Mutating a nanobody against an AraC family regulator

The target was an AraC family transcriptional regulator from Alkalimarinus, or possibly one domain of it. The site was a mostly helical surface, with some loops, that mixed hydrophobic, polar and charged side chains.

Target sequence: MALDLTFVATKIQLVWREKPETVCCSLSQMAAELKMSRRTLQRKLKEENTCYLSLQDSARLDLTICFLAAGKSVEEISDALGFADRRCFTRAFKRWTGNSPRAYIKQL

Starting nanobody: QVQLQESGGGLVQAGGSLRLSCAVSGIRVSLEPMYWYRQAPGKQRELVAIILILEGTLYADSAKGRFTISRDNTKNTVYLQMDNLKPEDTAVYYCNAIIDGRDYWGQGTQVTVSS

Predicted complex (target, then binder):
Amino acid sequence: MALDLTFVATKIQLVWREKPETVCCSLSQMAAELKMSRRTLQRKLKEENTCYLSLQDSARLDLTICFLAAGKSVEEISDALGFADRRCFTRAFKRWTGNSPRAYIKQL
Amino acid sequence: QVQLQESGGGLVQAGGSLRLSCAVSGIRVSLEPMYWYRQAPGKQRELVAIILILEGTLYADSAKGRFTISRDNTKNTVYLQMDNLKPEDTAVYYCNAIIDGRDYWGQGTQVTVSS
Repeated sequence: MALDLTFVATKIQLVWREKPETVCCSLSQMAAELKMSRRTLQRKLKEENTCYLSLQDSARLDLTICFLAAGKSVEEISDALGFADRRCFTRAFKRWTGNSPRAYIKQL
Repeated sequence: QVQLQESGGGLVQAGGSLRLSCAVSGIRVSLEPMYWYRQAPGKQRELVAIILILEGTLYADSAKGRFTISRDNTKNTVYLQMDNLKPEDTAVYYCNAIIDGRDYWGQGTQVTVSS
């Protein structure tokens, strides 16, 4: 992939690629990581036609798919992505994909 | 508006290759997981490949070792390189994105593999 470091969305993705456990960090925490204010980061993401929560949900889906393919349990994934419990995770996953995690992984 | 348009399908002999393209507008392919599906006549649509935003790729068992999903962020396009094609690969191929729980599909491109 050709990386365009002029986009802050790309910079955020690089942080999550290097440290997947940080996918649950707040917009303010990410802004600090990128050495800019929360307002500046939010504005730049808007200019790039996205927002932090949407990018974060897409990355959580991304990591979930990888974890499911690696055979991790729903509970392990829920904990890793910062959900309160399995039900919260399962509802989010169904909202993102239209399918339960079990139904989704059967396609793989 | 999110739009996806597939191209590159056609008739090819078994053992041949094709590269499918999915031109995308309304979103950036670097910011969303992108999918290829296929549907053969009389069969349910099945997943073929996924390209993830963190550069991971996943393949259905039927595609592993023969198909390669990729993207070009400059052209905002997703590709499916299909090698060593078999008659059982005959299907309409669709690219897909899921954004905020909503599916977006292209019109599909027909791939026909003759023996």

Every structure and outcome here was a computed prediction, untested by experiment. Each mutant was made from, and compared with, the best design so far, called the template. Mutations were always in the nanobody, whose binding loops are CDR1, CDR2 and CDR3, and numbering runs sequentially along each chain.

The first mutant changed arginine 28 to tyrosine in CDR1 and leucine 54 to valine in CDR2, and it ranked lower than the starting design. Arg28 had rested on the target's Phe7, and Leu54 on its Gln13, Asp62 and Leu63. The shorter valine may have filled that space poorly, but the mutant could not be placed reliably, and either mutation could have been responsible.

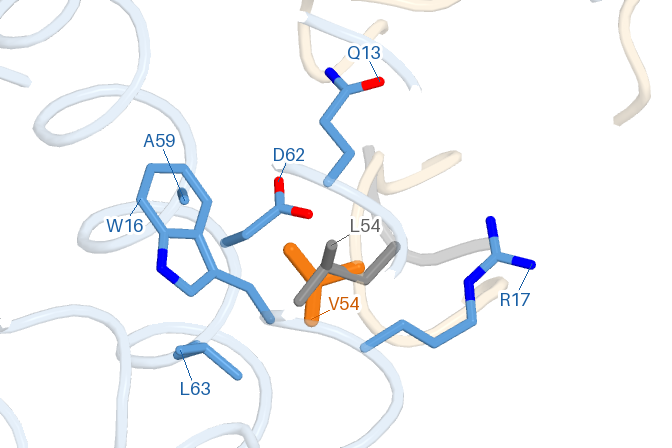
Leucine 54 to valine near target Gln13, Asp62 and Leu63, with the old side chain gray, the new one orange and target residues blue. Dashes in these pictures mark polar contacts in a single prediction; the description keeps to bonds found in a majority of the models.

Changing leucine 31 to methionine in CDR1 and glycine 101 to threonine in CDR3 was predicted to be strongly deleterious. Leu31 had only grazed the target around Leu55, as had Gly101 at the target's Arg95 and Trp96. Such light contacts did not explain why the model no longer found a convincing complex.

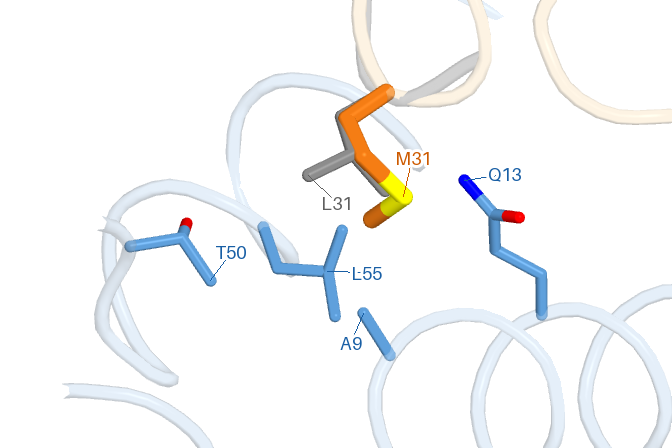
Leucine 31 to methionine, overlaid on the earlier pose, near target Ala9, Gln13, Thr50 and Leu55.

Changing proline 33 to isoleucine in CDR1 and leucine 58 to isoleucine in CDR2 was predicted to be beneficial. Where Pro33 had hardly reached the target, Ile33 packed against its Leu61, Asp62 and Ile65. Nanobody residue 58 shifted from the target's Ala69 to Ile65, and Leu31 settled against target Leu55. Better coverage of this largely hydrophobic helix face plausibly helped, and both mutations entered the template.

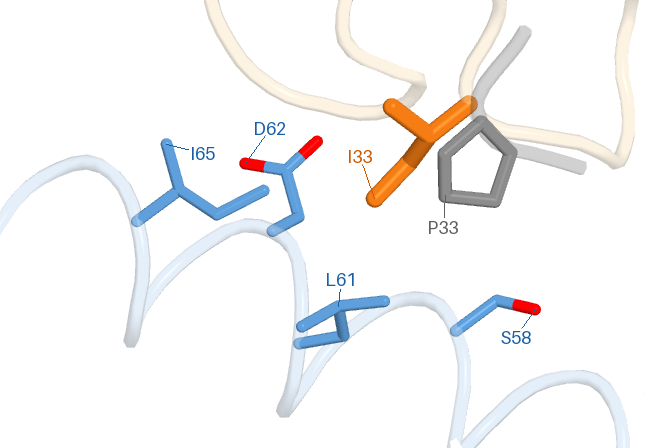
Proline 33 to isoleucine beside target Ser58, Leu61, Asp62 and Ile65.

A mutant with tyrosine 35 to alanine in CDR1 and leucine 54 to isoleucine ranked far lower. Tyr35 had offered the target's Tyr104 both a ring to pack against and a hydrogen bond, and alanine supplied neither. Ile54 kept a backbone hydrogen bond to target Asp62 but traded Gln13 for Arg17 and Ala59, while Arg28 lost target Glu48. New backbone bonds from CDR2 apparently could not compensate.

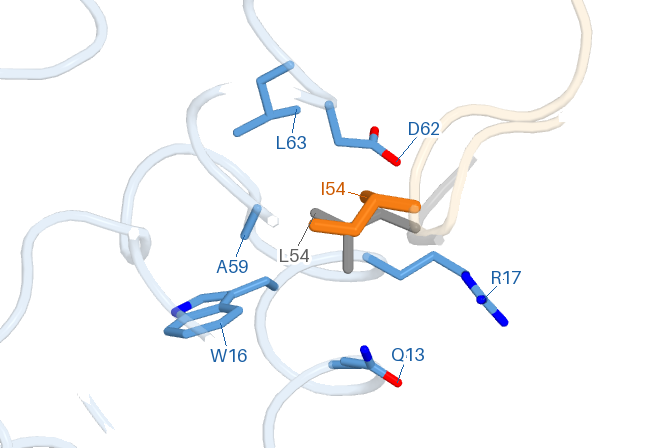
Leucine 54 to isoleucine among target Gln13, Trp16, Arg17, Ala59 and Asp62.

Valine 29 to isoleucine in CDR1, with aspartate 103 to histidine in CDR3, was predicted to be neutral. Residue 29 made no lasting contact in either form. His103 gained a hydrogen bond to the backbone of target Thr97, but Ser30 lost its backbone bond to target Gln13, and Arg28 its packing against target Glu48. These changes may have cancelled out, and the template was kept.

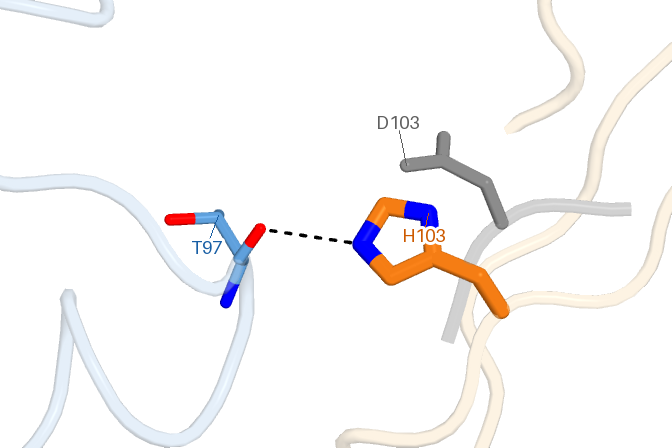
Aspartate 103 to histidine next to target Thr97.

With leucine 52 to asparagine and leucine 54 to tyrosine, both in CDR2, the nanobody was far less likely to bind, by the model. Leu52 had lain against the target's Asp62 and Ile65, and Leu54 against its Gln13, Trp16 and Asp62. No dependable pose emerged, perhaps because a polar amide suited the first spot poorly or a large ring crowded the second.

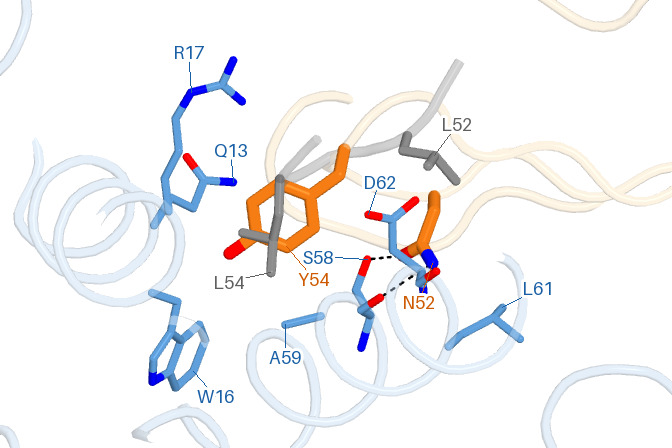
Leucine 52 to asparagine and leucine 54 to tyrosine, with target Gln13, Trp16, Leu61 and Asp62.

Pairing leucine 52 to asparagine with aspartate 100 to asparagine in CDR3 also ranked far lower, again without a reliable placement. Asp100 had only brushed the target's Arg95 and Trp96. Suspicion therefore fell on the mutation shared with the previous mutant, which took a hydrophobic partner away from target Ile65.

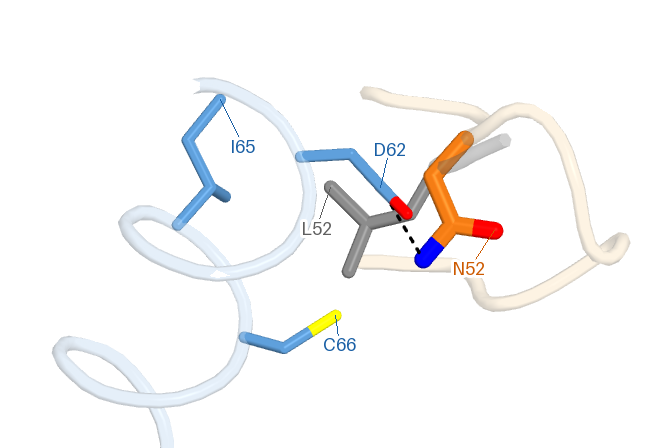
Leucine 52 to asparagine beside target Asp62, Ile65 and Cys66.

In CDR3, isoleucine 98 to glycine with glycine 101 to isoleucine was predicted to be neutral and was not kept. Residue 98 gave up its packing against target Thr97, and residue 101 lost the backbone hydrogen bonds it made in this template to target Arg95 and Trp96. New contacts may have offset these and other losses, among them Ile99 against target Asp57 and a backbone bond from Leu54 to target Arg17.

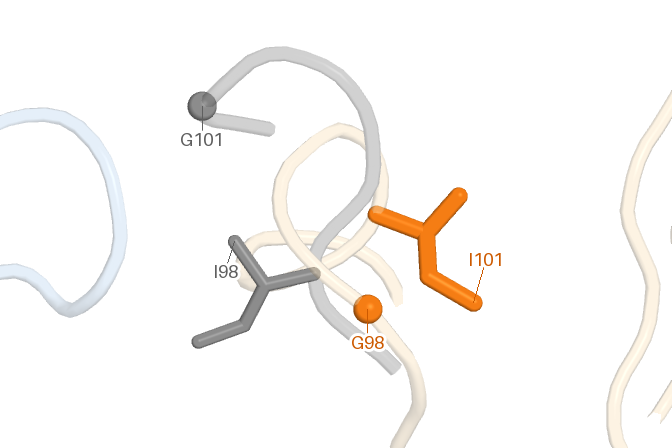
Isoleucine 98 to glycine and glycine 101 to isoleucine, with the old nanobody overlaid on the new pose.

Glutamate 32 to isoleucine in CDR1, with glycine 101 to histidine, was predicted to be deleterious. Residue 32 lost its faint contact with target Ser58, and His101 leaned on target Arg95 in place of glycine's backbone bonds. The previous mutant had lost those bonds without falling, so an exposed hydrophobic side chain at 32 may have contributed.

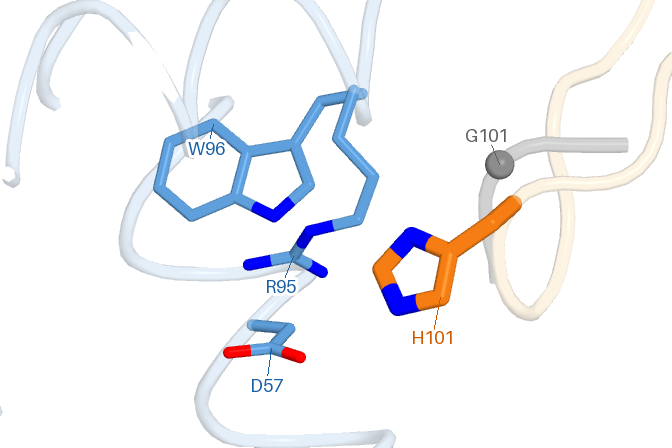
Glycine 101 to histidine near target Asp57, Arg95 and Trp96, with the old nanobody overlaid on the new pose.

Returning isoleucine 58 to leucine while changing aspartate 100 to asparagine left the ranking about level, and the template stood. Leu58 moved back from the target's Ile65 to Ala69, Asn100 stayed peripheral, and Glu32 gained a hydrogen bond to target Ser58. This suggested that Ile33 had driven the earlier gain, and that Asn52 had done the harm when paired with Asn100.

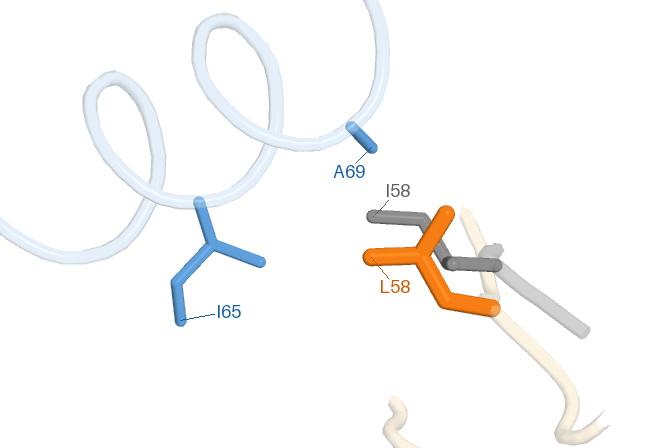
Isoleucine 58 to leucine beside target Ile65 and Ala69.

The mutant carrying glutamate 32 to glutamine and, in CDR3, isoleucine 99 to leucine was less likely to bind, by the model. The new side chains only skimmed the target's Ser58 and Ser54, which explained little. The cost may have been indirect, since Arg28 stopped packing against target Glu48 and Ile53 swapped its packing from target Asp62 to Gln13.

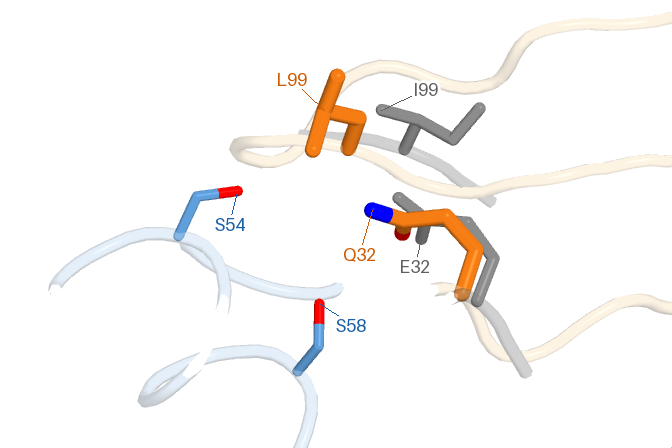
Glutamate 32 to glutamine and isoleucine 99 to leucine, with target Ser54 and Ser58.

Leucine 54 to proline with glycine 101 to asparagine ranked far lower. Both original residues had made backbone hydrogen bonds, Leu54 to target Asp62 and Gly101 to target Arg95 and Trp96. Proline has no amide hydrogen to donate and restricts a loop's shape, so it may have disrupted CDR2, though there was no trustworthy complex to inspect.

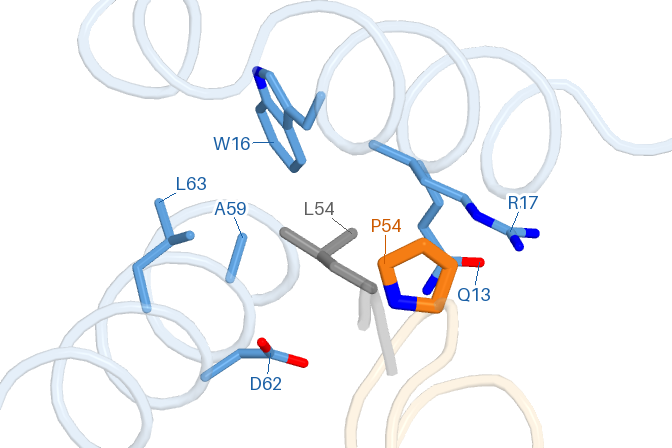
Leucine 54 to proline, overlaid on the earlier pose, near target Gln13, Trp16, Arg17 and Asp62.

Two CDR1 mutations, arginine 28 to isoleucine and serine 30 to tryptophan, were together predicted to be strongly deleterious. Arg28 had touched the target's Phe7 and Glu48 and bonded to the latter's backbone, while the backbone of Ser30 had bonded to target Gln13. The mutant's placement was uncertain, but an isoleucine side chain cannot form hydrogen bonds, and tryptophan may have been too bulky for so close an approach.

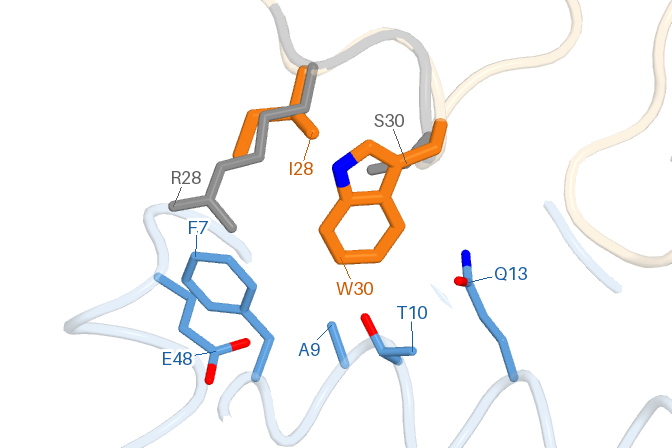
Arginine 28 to isoleucine and serine 30 to tryptophan, overlaid on the earlier pose, near target Phe7, Gln13 and Glu48.

Reverting isoleucine 33 to proline alongside leucine 52 to valine made binding far less likely, by the model. Ile33 and Leu52 had both pressed against the target's Asp62 and Ile65. Shortening both probably left that stretch of helix poorly covered, and the model settled on no clear arrangement.

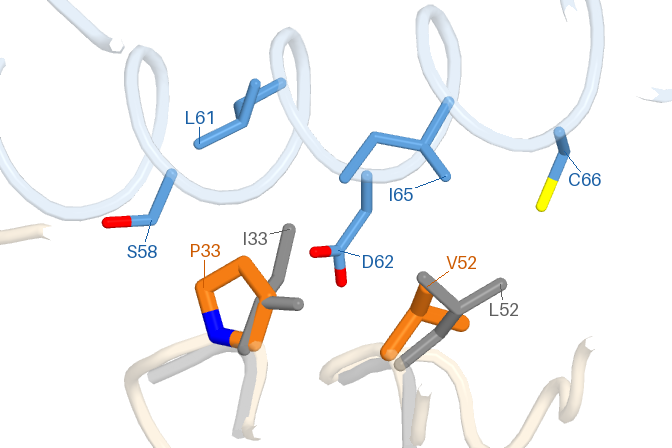
Isoleucine 33 to proline and leucine 52 to valine, with target Leu61, Asp62 and Ile65.

Tyrosine 35 to tryptophan with isoleucine 98 to leucine ranked lower. Trp35 packed against the target's Ile65 and Tyr104 but lacked tyrosine's hydrogen bond, while Leu98 still met target Thr97. Arg28 and Ser30 also lost their bonds to the target, so the larger ring may have added packing at the expense of polar contacts.

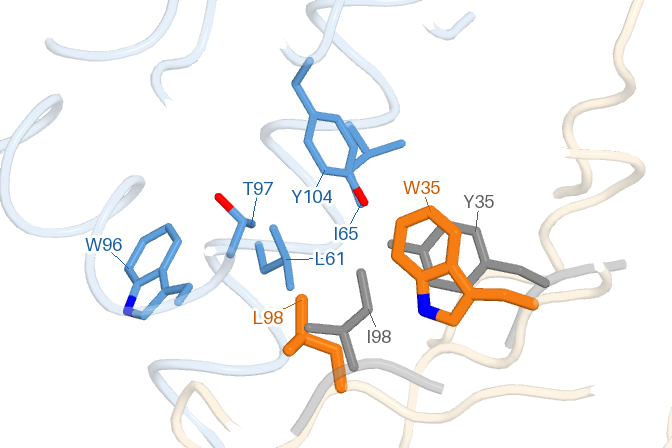
Tyrosine 35 to tryptophan and isoleucine 98 to leucine, with target Ile65, Thr97 and Tyr104.

Combining serine 30 to lysine with leucine 52 to alanine was predicted to be strongly deleterious, and no credible pose remained. Alanine removed most of the side chain that had covered target Asp62 and Ile65, in keeping with the other replacements of Leu52. A long, charged lysine might also have disturbed the backbone bond to target Gln13.

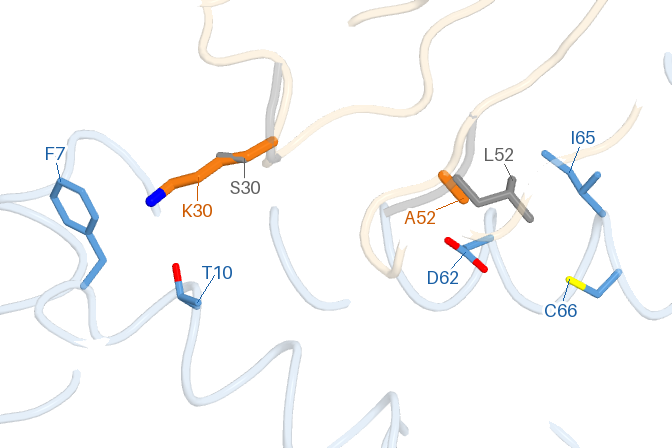
Serine 30 to lysine and leucine 52 to alanine, overlaid on the earlier pose, near target Phe7, Thr10, Asp62 and Ile65.

Glutamate 55 to glycine in CDR2, with aspartate 103 to histidine, ranked higher and became the template. Residue 55 made only glancing contact with target Arg17 before and after. His103 again bonded to the backbone of target Thr97, this time without losses in CDR1. Glycine's flexibility or the removal of two negative charges may also have helped, but histidine had been neutral in its earlier pairing, and neither mutation could take sole credit.

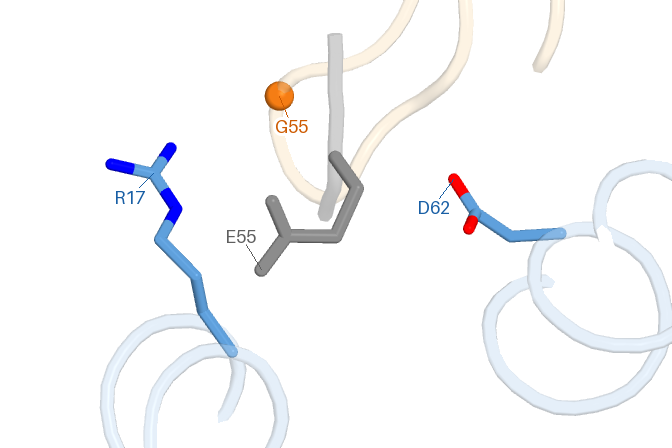
Glutamate 55 to glycine near target Arg17 and Asp62.

Isoleucine 33 to phenylalanine with isoleucine 98 to methionine ranked far lower. The nanobody adopted a different pose, with residue 33 leaving the target's Leu61, Asp62 and Ile65 for Thr10, Gln13 and Leu14, and residue 98 losing target Thr97. The aromatic ring may have been too large for the space isoleucine had filled.

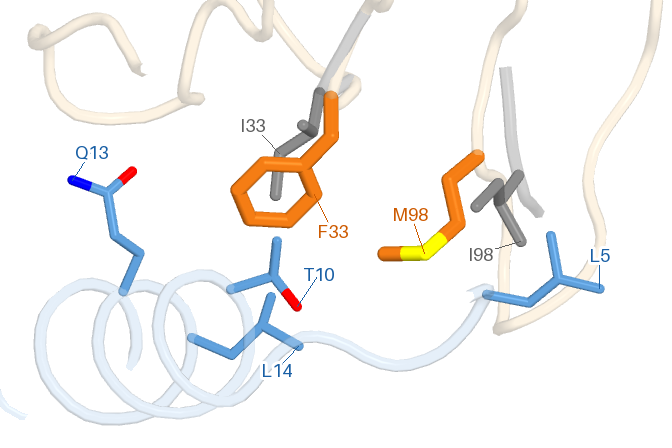
Isoleucine 33 to phenylalanine and isoleucine 98 to methionine near target Thr10, Gln13 and Leu14, with the old nanobody overlaid on the new pose.

Reverting isoleucine 33 to proline and isoleucine 58 to leucine was predicted to be strongly deleterious. Both isoleucines had contacted target Ile65, and without them the nanobody could not be positioned with confidence. Since Leu58 had been tolerated earlier, losing the packing of Ile33 was the likelier cause.

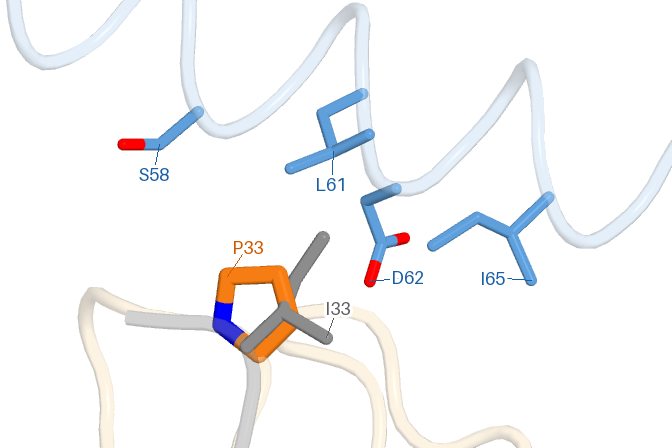
Isoleucine 33 to proline beside target Ser58, Leu61, Asp62 and Ile65.

The best design overall carried proline 33 to isoleucine, glutamate 55 to glycine, leucine 58 to isoleucine and aspartate 103 to histidine. It ranked far higher than the start, and its predicted interface was moderately confident.

Final nanobody: QVQLQESGGGLVQAGGSLRLSCAVSGIRVSLEIMYWYRQAPGKQRELVAIILILGGTIYADSAKGRFTISRDNTKNTVYLQMDNLKPEDTAVYYCNAIIDGRHYWGQGTQVTVSS

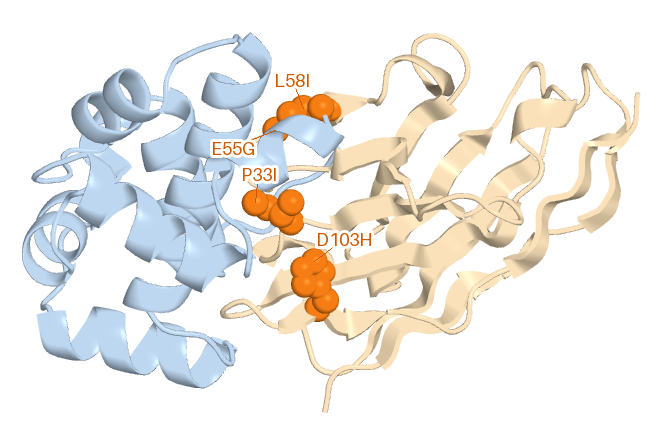
The final complex, with the target pale blue, the nanobody pale orange and side chains that differ from the start as orange spheres.

For this target, the predictions favored closely fitted aliphatic side chains along the helix bearing Leu61, Asp62 and Ile65. The nanobody's Ile33, Leu52, Ile53 and Leu54 formed that core, with the backbones of 53 and 54 hydrogen bonding to target Asp62. Position 58 appeared to accept either isoleucine or leucine.

Around the core, they favored hydrogen bonding groups: Tyr35 for target Tyr104, the backbone of a small residue at 30 for target Gln13, and His103 for the backbone of target Thr97, in company with Gly55. The framework's Tyr37 and Leu47 met target Gln107 but were never varied. The contacts of Ile98 and Gly101 looked more replaceable.

Because mutations came in pairs, the warnings remain inferences. The predictions argued against proline or a bulky ring at 33, smaller or polar residues at 52, large residues at 30, and giving up the tyrosine at 35. Mutants that replaced Arg28 or Glu32 ranked lower too, as did every one that replaced Leu54, even with valine or isoleucine. At the core of this site, a side chain's shape seemed to matter as well as its hydrophobicity.